# Designing a two-helix minibinder against an FCD domain-containing protein

## The target surface

The binder covers a mostly helical surface that mixes greasy side chains with charged ones. The target is an FCD domain-containing protein from unclassified *Clostridioides*, and the sequence used may be one domain of it. The binder is a 66-residue minibinder whose two helices, joined by a short loop, lie against that surface.

Target sequence: MFQIRSAIEEFCTFLITSQYKETRAVETISKLKYLLDKQKYILLGDKNLNSFAEYDTLFHTTIVSYAQNTEFDKMFNNYMYRIKKISSRFLVT

Starting binder, the first baseline: MDEETYIKFIKIFVEYEEFILDGIFKNPKLAIKAKKLAVELEKSMQEGKEDKIEKFEEELEKLKKE

This is the structural model for those sequences.
């Protein structure tokens, strides 16, 4: 699973970087910067790990969705759901 | 893994994400290399391998100097 995820994210990152002047890539990069800023804000403030995990999921999903490949989306959504659930467990006391 | 250790992991992870986004316009090969390391970092975080944090910090510093 991690090897497949790594390959998909690396490929999608390559697509974004190779097409960085195109309108869709510019929009994707802007969304990624927004998501990163939200994560940074959480870490400087209340450190709400559930909120962090939600933005982390969106960050990775946004990268993968750039390829416009529904099979990538399906594989990644199932994987990211598991990651989000694990992160939430560390916040339950 | 305790919350303090988990926060240390996600702080270095965010630094990787920032480096990747900064590199998209300037050095795509470095951005891709950093993405591979960031995925390995997440794997180490899920496995609770807290002793790997320093390695990932050192690798990021190496990337910044390339």
């Amino acid at each position: 699973m991690f090897q497949i995820r790594s390959a998909i994210e690396e490929f999608c990152t390559f697509l974004i970087t190779s097409q960085y002047k195109e309108t869709r890539a510019v929009e994707t990069i802007s969304k990624l910067k927004y998501l990163l800023d939200k994560q940074k804000y959480i870490l400087l403030g209340d450190k709400n790990l559930n909120s962090f995990a939600e933005y982390d999921t969106l960050f990775h999903t946004t990268i993968v969705s750039y390829a416009q490949n529904t099979e990538f989306d399906k594989m990644f959504n199932n994987y990211m759901y598991r990651i989000k659930k694990i992160s939430s467990r560390f916040l339950v006391t | 893994m305790d919350e303090e250790t988990y926060i240390k992991f996600i702080k270095i992870f965010v630094e990787y994400e920032e480096f990747i986004l900064d590199g998209i316009f300037k050095n795509p090969k470095l951005a891709i290399k950093a993405k591979k390391l960031a995925v390995e970092l997440e794997k180490s975080m899920q496995e609770g391998k807290e002793d790997k944090i320093e390695k990932f910090e050192e690798e990021l510093e190496k990337l910044k100097k390339e």

Nothing here is measured: the structures are computed, and the binding calls come from how well the predicted interfaces score.

Helix 1 of the binder sits over a target groove lined by L32, L36, L43, F52 and F59. There, the binder's I10, V14 and L21 supply greasy contacts, and its E18 forms a salt bridge with the target's K40. The loop, with I24 and F25, reaches the target's T17, Y20 and I29. Helix 2 runs past the target's F2, R5, E9 and E10, where the binder's K35 pairs with E9 and its E42 pairs with R5.

## Helix 1 facing D56, and E42 facing R5

The first candidate carries E3N/L21A/I24L/E42K. In the baseline, E3 only grazes the target's L49, L21 packs against L32, K33, L36 and F59, and I24 rests on T17 and I29. E42 has a salt bridge with the target's R5 and a hydrogen bond to H60, though it also lies near the acidic E9 and D56. For this mutant, target binding is predicted to be greatly diminished, and the baseline stays. No reliable placement emerges, so there are no new contacts to read. A likely contributor is E42K, which would set a lysine against the target's positive R5, but the four mutations cannot be separated.

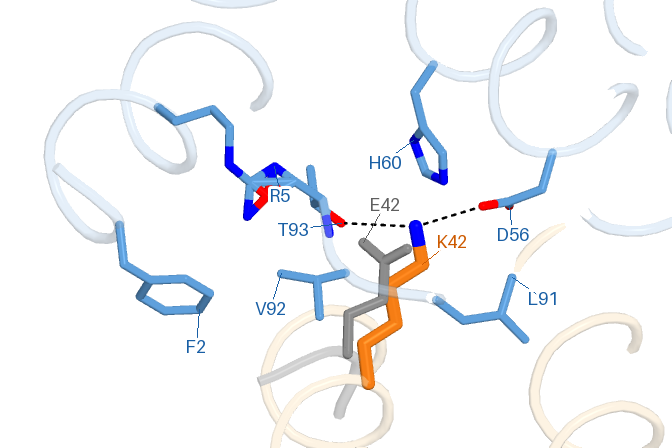
Close-up of E42K, with the old side chain gray, the new one orange and the target's residues blue, including R5, D56 and H60. Each close-up shows one of several predicted models, with close polar atoms joined by dashes; the description keeps to bonds found in a majority of the models.

The next candidate combines E17W/I20H/E42S. The old E17 packs on the target's F59 with its negative charge close to D56, I20 makes slight contact with T13, and E42 holds R5. Under these mutations, predicted affinity for the target goes down, and the baseline is kept. W17 spreads over the target's L36, F59, H60 and I63, and H20 packs on T13, but S42 hardly reaches R5. Losing that salt bridge may outweigh the added aromatic contact, since serine carries no charge.

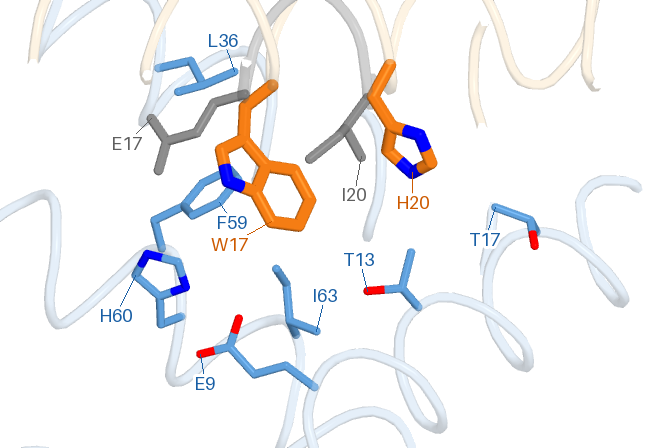
Close-up of E17W and I20H, with target residues T13, L36, F59, H60 and I63.

E17H is a single mutation at the same helix 1 position, where the glutamate packs on the target's F59 and sits near D56. Under E17H, the interface with the target is predicted to become stronger, and H17 joins the baseline. The histidine packs on the target's L36 as well as F59. The probable reason is charge: the new side chain no longer sets a negative group beside the target's D56.

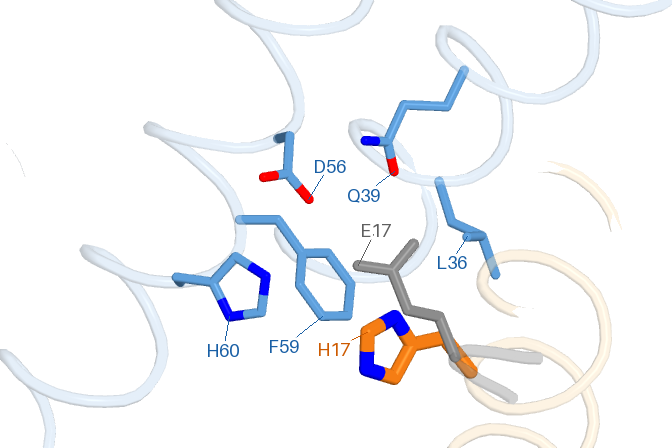
Close-up of E17H, with target residues L36, Q39, D56, F59 and H60.

## The helix 1 core and K40

The next candidate is E18G/L21F/K36L/Q46M. E18 has its salt bridge with the target's K40, L21 fills the space between L32, K33, L36 and F59, K36 lies at the edge of E10, and Q46 packs on F2 and hydrogen-bonds to Y79. The modelled outcome is a large loss of binding to the target, so the baseline is unchanged. The prediction settles on no dependable pose. Glycine has no side chain with which to pair with K40, which may be part of the problem, but the other three mutations could matter as much.

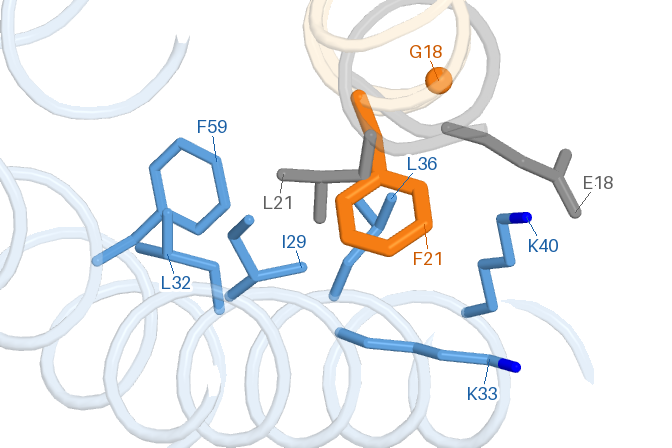
Close-up of L21F and E18G, with target residues L32, L36, K40 and F59.

V14L tests one position alone. V14 sits in the middle of helix 1, packed on the target's L36, K40, L43 and F52. For this mutant, target binding is predicted to be diminished, and V14 stays in the baseline. L14 keeps all four contacts and adds Q39, while the binder's H17 loses its contact with the target's L36. The larger side chain perhaps fits this tight spot less well, though the contacts show that only indirectly.

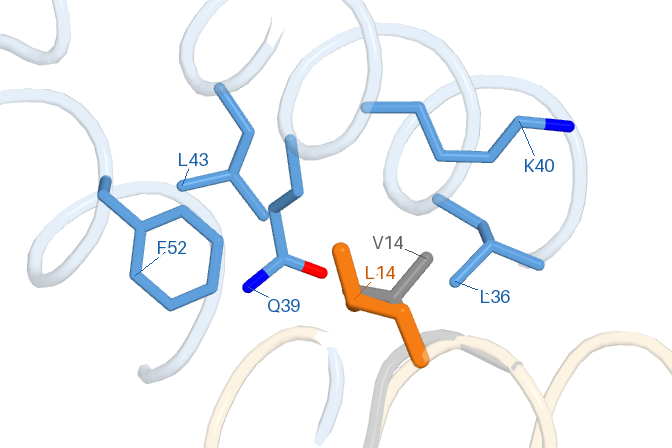
Close-up of V14L, with target residues L36, Q39, K40, L43 and F52.

K11V/V14I/E18L changes three helix 1 residues. K11 lies at the margin near the target's L43 and K47, V14 packs in the groove, and E18 pairs with K40. Under these mutations, predicted affinity for the target goes down sharply, and none is carried forward. No trustworthy pose is available. Leucine cannot form the charged pair that E18 makes with the target's K40, a plausible cause that this combination cannot isolate.

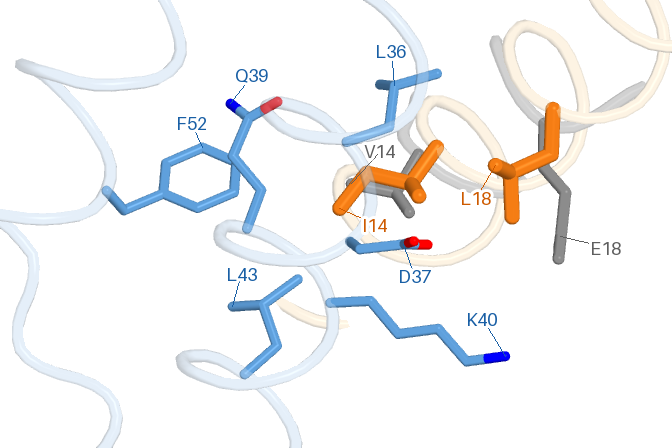
Close-up of V14I and E18L, with target residues L36, K40, L43 and F52.

V14M/H17S/E18M/E42Q touches both helices. V14 packs in the groove, H17 covers the target's L36 and F59, E18 pairs with K40, and E42 pairs with R5 while also packing on F2. With all four changed, the interface with the target is predicted to become much weaker, and the baseline holds. Again the pose is too uncertain to give contacts. Both salt bridges depend on glutamates that become uncharged here, which probably hurts, although the share of each mutation is unknown.

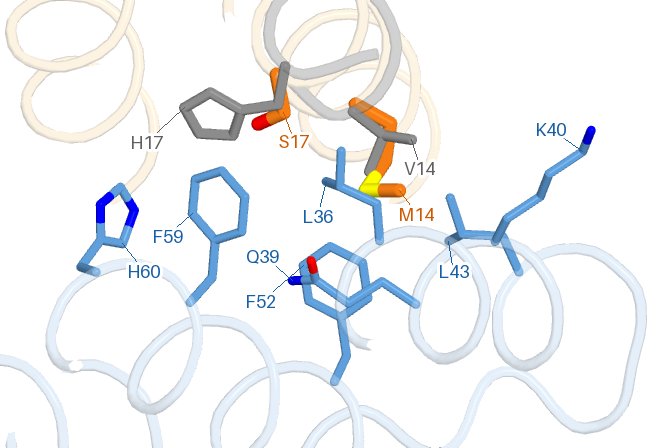
Close-up of V14M and H17S, with target residues L36, L43, F52 and F59.

## Helix 2 near E9, and helix 1 near K47

K35P stands alone on helix 2, where K35 packs on the target's E9 and T13 and forms a salt bridge with E9. The predicted outcome is a large loss of binding to the target, and K35 remains. P35 still packs on the target's E9 and E10, and the binder's H17 even gains hydrogen bonds to Q39, D56 and H60. Proline fits poorly inside a helix, so a disturbed helix 2 is the likely explanation.

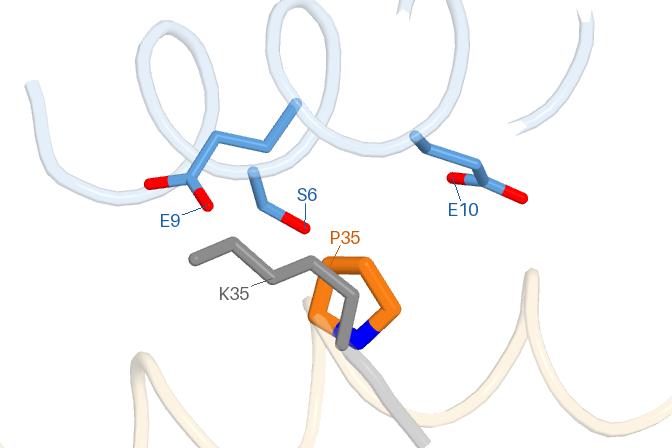
Close-up of K35P, the old binder laid onto the new pose, with target residues S6, E9 and E10.

I7N is another single mutation, near the start of helix 1, where I7 lightly contacts the target's K47 and L49. For this mutant, target binding is predicted to be diminished, so I7 is retained. N7 packs on the target's K47. The likely reason is polarity: asparagine is a poorer partner than isoleucine for the greasy L49.

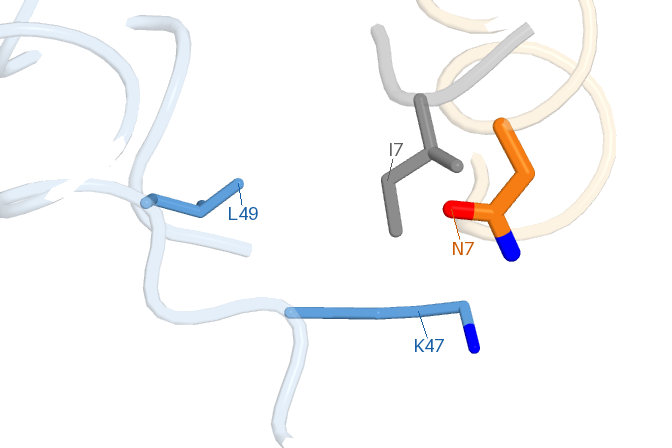
Close-up of I7N, with target residues K47 and L49.

## The loop and the middle of helix 2

The next candidate is H17K/I24M/F25G/K43R. H17 packs on the target's L36 and F59, I24 and F25 both cover Y20 and I29 from the loop, with I24 also on T17, and K43 lies on F2. Under these mutations, predicted affinity for the target holds steady, and the baseline stays as it is. K17 gains a salt bridge with the target's D56 and a hydrogen bond to Q39. M24 reaches T13, I16, I29, L32 and I63, G25 scarcely meets Y20, and R43 still packs on F2. Gains at 17 and 24 may offset the side chain lost at 25.

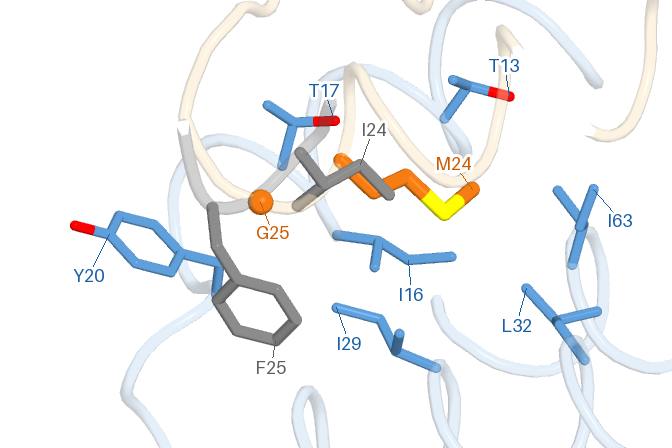
Close-up of I24M and F25G, with target residues T13, I16, Y20, I29 and I63.

I10A/K35I/K43E spans both helices. I10 packs on the target's L43 and F52, K35 pairs with E9 and packs on T13, and K43 lies on F2. With these three, the interface with the target is predicted to become stronger, and all three enter the baseline. A10 keeps both of its contacts, I35 packs on the target's E9, E10 and T13, and E43 stays on F2. H17 adds hydrogen bonds to the target's Q39 and H60. The contacts do not show which mutation is responsible.

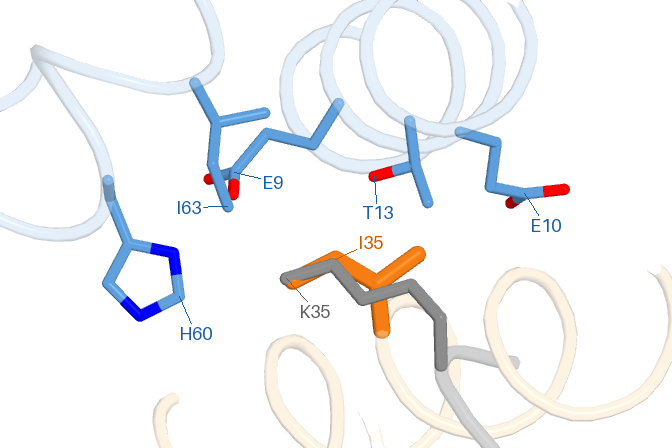
Close-up of K35I, with target residues E9, E10, T13, H60 and I63.

H17D/L21F/E43V follows. H17 packs on the target's L36 and F59 and hydrogen-bonds to Q39 and H60, L21 packs on L32, K33 and L36, and E43 lies on F2. The modelled outcome is a loss of binding to the target, and the baseline is kept. D17 retains both hydrogen bonds but gives up L36, F21 adds I29, and V43 remains on F2. Aspartate brings a negative charge back beside the target's D56, a likely though unisolated cause.

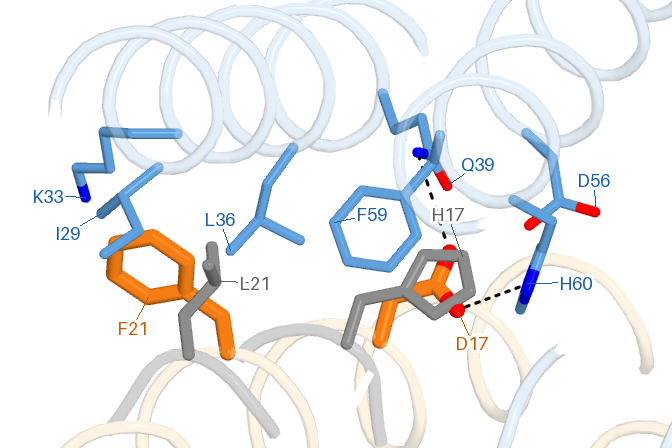
Close-up of H17D and L21F, with target residues I29, L36, D56, F59 and H60.

F25Y/I35F/Q46F introduces three aromatic side chains. F25 packs on the target's Y20 and I29, I35 on E9, E10 and T13, and Q46 on F2 and I83 with a hydrogen bond to S87. For this mutant, target binding is predicted to be diminished, and the baseline is unchanged. Y25 and F35 keep the contacts of the residues they replace, while F46 touches only I83. Phenylalanine's side chain cannot replace the hydrogen bond to S87, which may account for some of the loss.

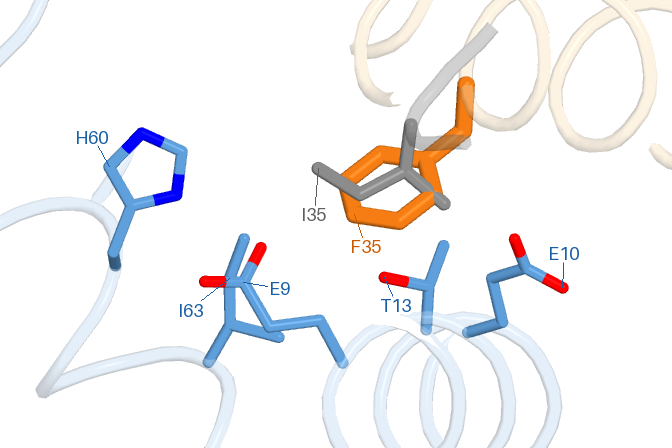
Close-up of I35F, with target residues E9, E10, T13, H60 and I63.

## R5, the loop backbone and the L43–F52 patch

K11V/K36S/E42M returns to E42, which pairs with the target's R5 while lying near D56. K11 skirts L43, and K36 packs on E10. Under these mutations, predicted affinity for the target drops steeply, and none is adopted. M42 packs on the target's R5, H60 and I83, S36 hydrogen-bonds to E10, and V11 still only skirts L43. Methionine can touch R5 but cannot neutralize its charge, which is a probable factor among the three.

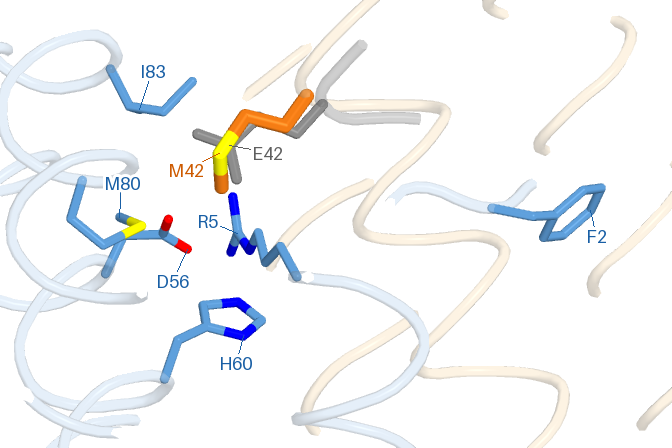
Close-up of E42M, with target residues R5, D56, H60 and I83.

K11E/L21I/F25G alters helix 1 and the loop. K11 skirts the target's L43, L21 packs on L32, K33 and L36, and F25 covers Y20 and I29. With these changes, the interface with the target is predicted to become stronger, and all three join the baseline. I21 keeps its contacts and adds F59, G25 makes a hydrogen bond to the target's T17 through its own backbone, and E11 stays peripheral. The added contacts at 21 and 25 may both help, but the mutations are not separated.

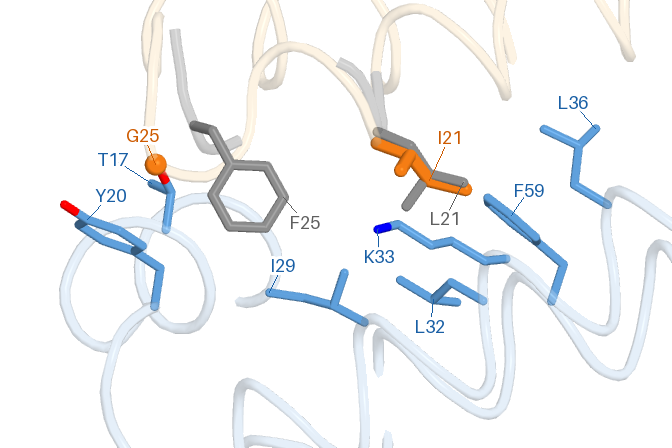
Close-up of L21I and F25G, with target residues T17, Y20, I29, L36 and F59.

Y6K/A10P/E43R comes next. Y6 packs on the target's L49 and L91, A10 on L43 and F52, and E43 on F2. The predicted outcome is a large loss of binding to the target, leaving the baseline in place. K6 only grazes L49, F90 and T93, while P10 and R43 hold the contacts of their predecessors. Proline within helix 1 is the likeliest culprit, with the charged lysine at a greasy site a possible second.

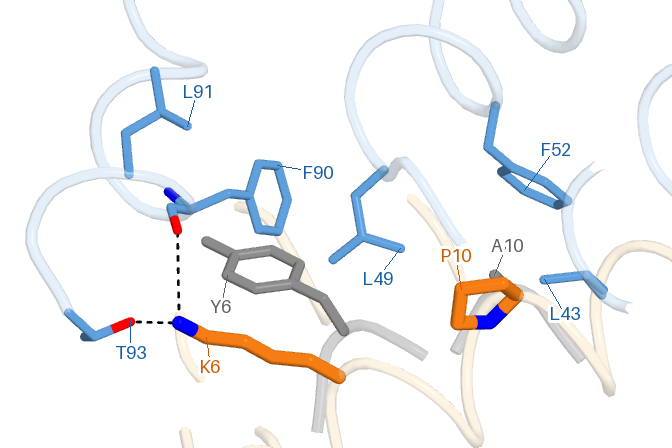
Close-up of A10P and Y6K, with target residues L43, L49, F52, F90 and L91.

Y6V/A10Y/E11W changes the same end of helix 1. Y6 packs on the target's L49 and L91, A10 on L43 and F52, and E11 barely meets L43. For this mutant, target binding is predicted to be diminished, and the baseline stays. V6 keeps both contacts, Y10 adds L49, and W11 packs on L43 and L44, while the binder's V14 loses L43. Contact grows overall, so the contacts do not explain the decline.

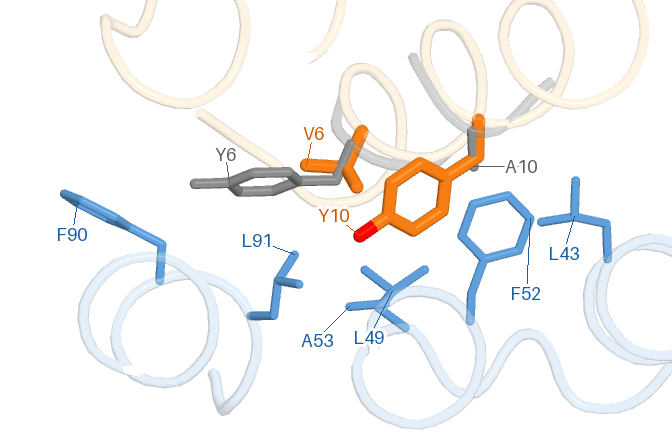
Close-up of A10Y and Y6V, with target residues L43, L49, F52 and L91.

A10N/I32V/V39L/E43R works on both helices. A10 packs on the target's L43 and F52, I32 on E10 and F14, V39 on R5 and S6, and E43 on F2. Under these mutations, predicted affinity for the target goes up, and all four are carried into the baseline. L39 reaches F2, S6 and E9, N10 keeps F52 only, and V32 and R43 hold their old contacts. The longer leucine at 39 may help by reaching F2, though its effect is not isolated.

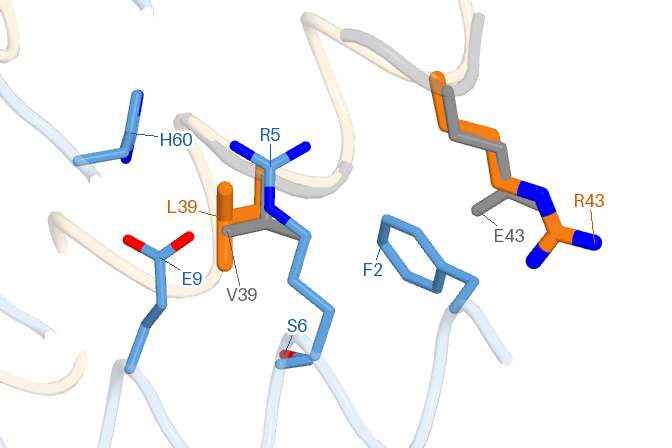
Close-up of V39L and E43R, with target residues F2, R5, S6, E9 and H60.

## The resulting complex

That last baseline is the best design overall. It carries I10N/K11E/E17H/L21I/F25G/I32V/K35I/V39L/K43R relative to the start, and its predicted binding is far better.

Best design: MDEETYIKFNEIFVEYHEFIIDGIGKNPKLAVKAIKLALELERSMQEGKEDKIEKFEEELEKLKKE

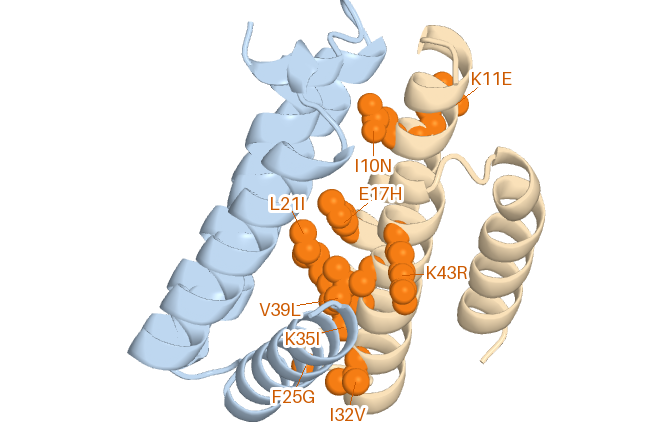
The whole final complex, target pale blue and binder pale orange, with side chains that differ from the start as orange spheres.

## What this target wants from a binder

The clearest lessons come from mutations made alone. The predictions favor valine at binder position 14, in the groove by the target's L36, L43 and F52; leucine is worse there, and the larger isoleucine and methionine appear only in failing combinations. They favor a greasy side chain at 7, near L49, and histidine over glutamate at 17, beside D56. The aspartate result agrees with avoiding negative charge at 17, while lysine there belongs to a neutral combination.

Two glutamates look worth keeping: E18 for the target's K40, and E42 for R5. Every combination that replaces either one is predicted to be worse, but neither is tested alone. Isoleucine suits 21, against L32, L36 and F59, and leucine suits 39, near F2, each within an improving group.

Position 35 accepts isoleucine in an improving group, so the lysine's pairing with E9 seems dispensable. Proline there is strongly disfavored, and proline at 10 also sits in a poor combination, so the predictions favor keeping it out of both helices. Glycine at 25 is tolerated in one group and part of a gain in another. Position 43 touches F2 whatever its side chain, and arginine there appears in better, neutral and worse groups, so it seems to matter less. Finally, more contact alone is a weak guide: the predictions favor matched charge and a side chain of fitting size over sheer bulk.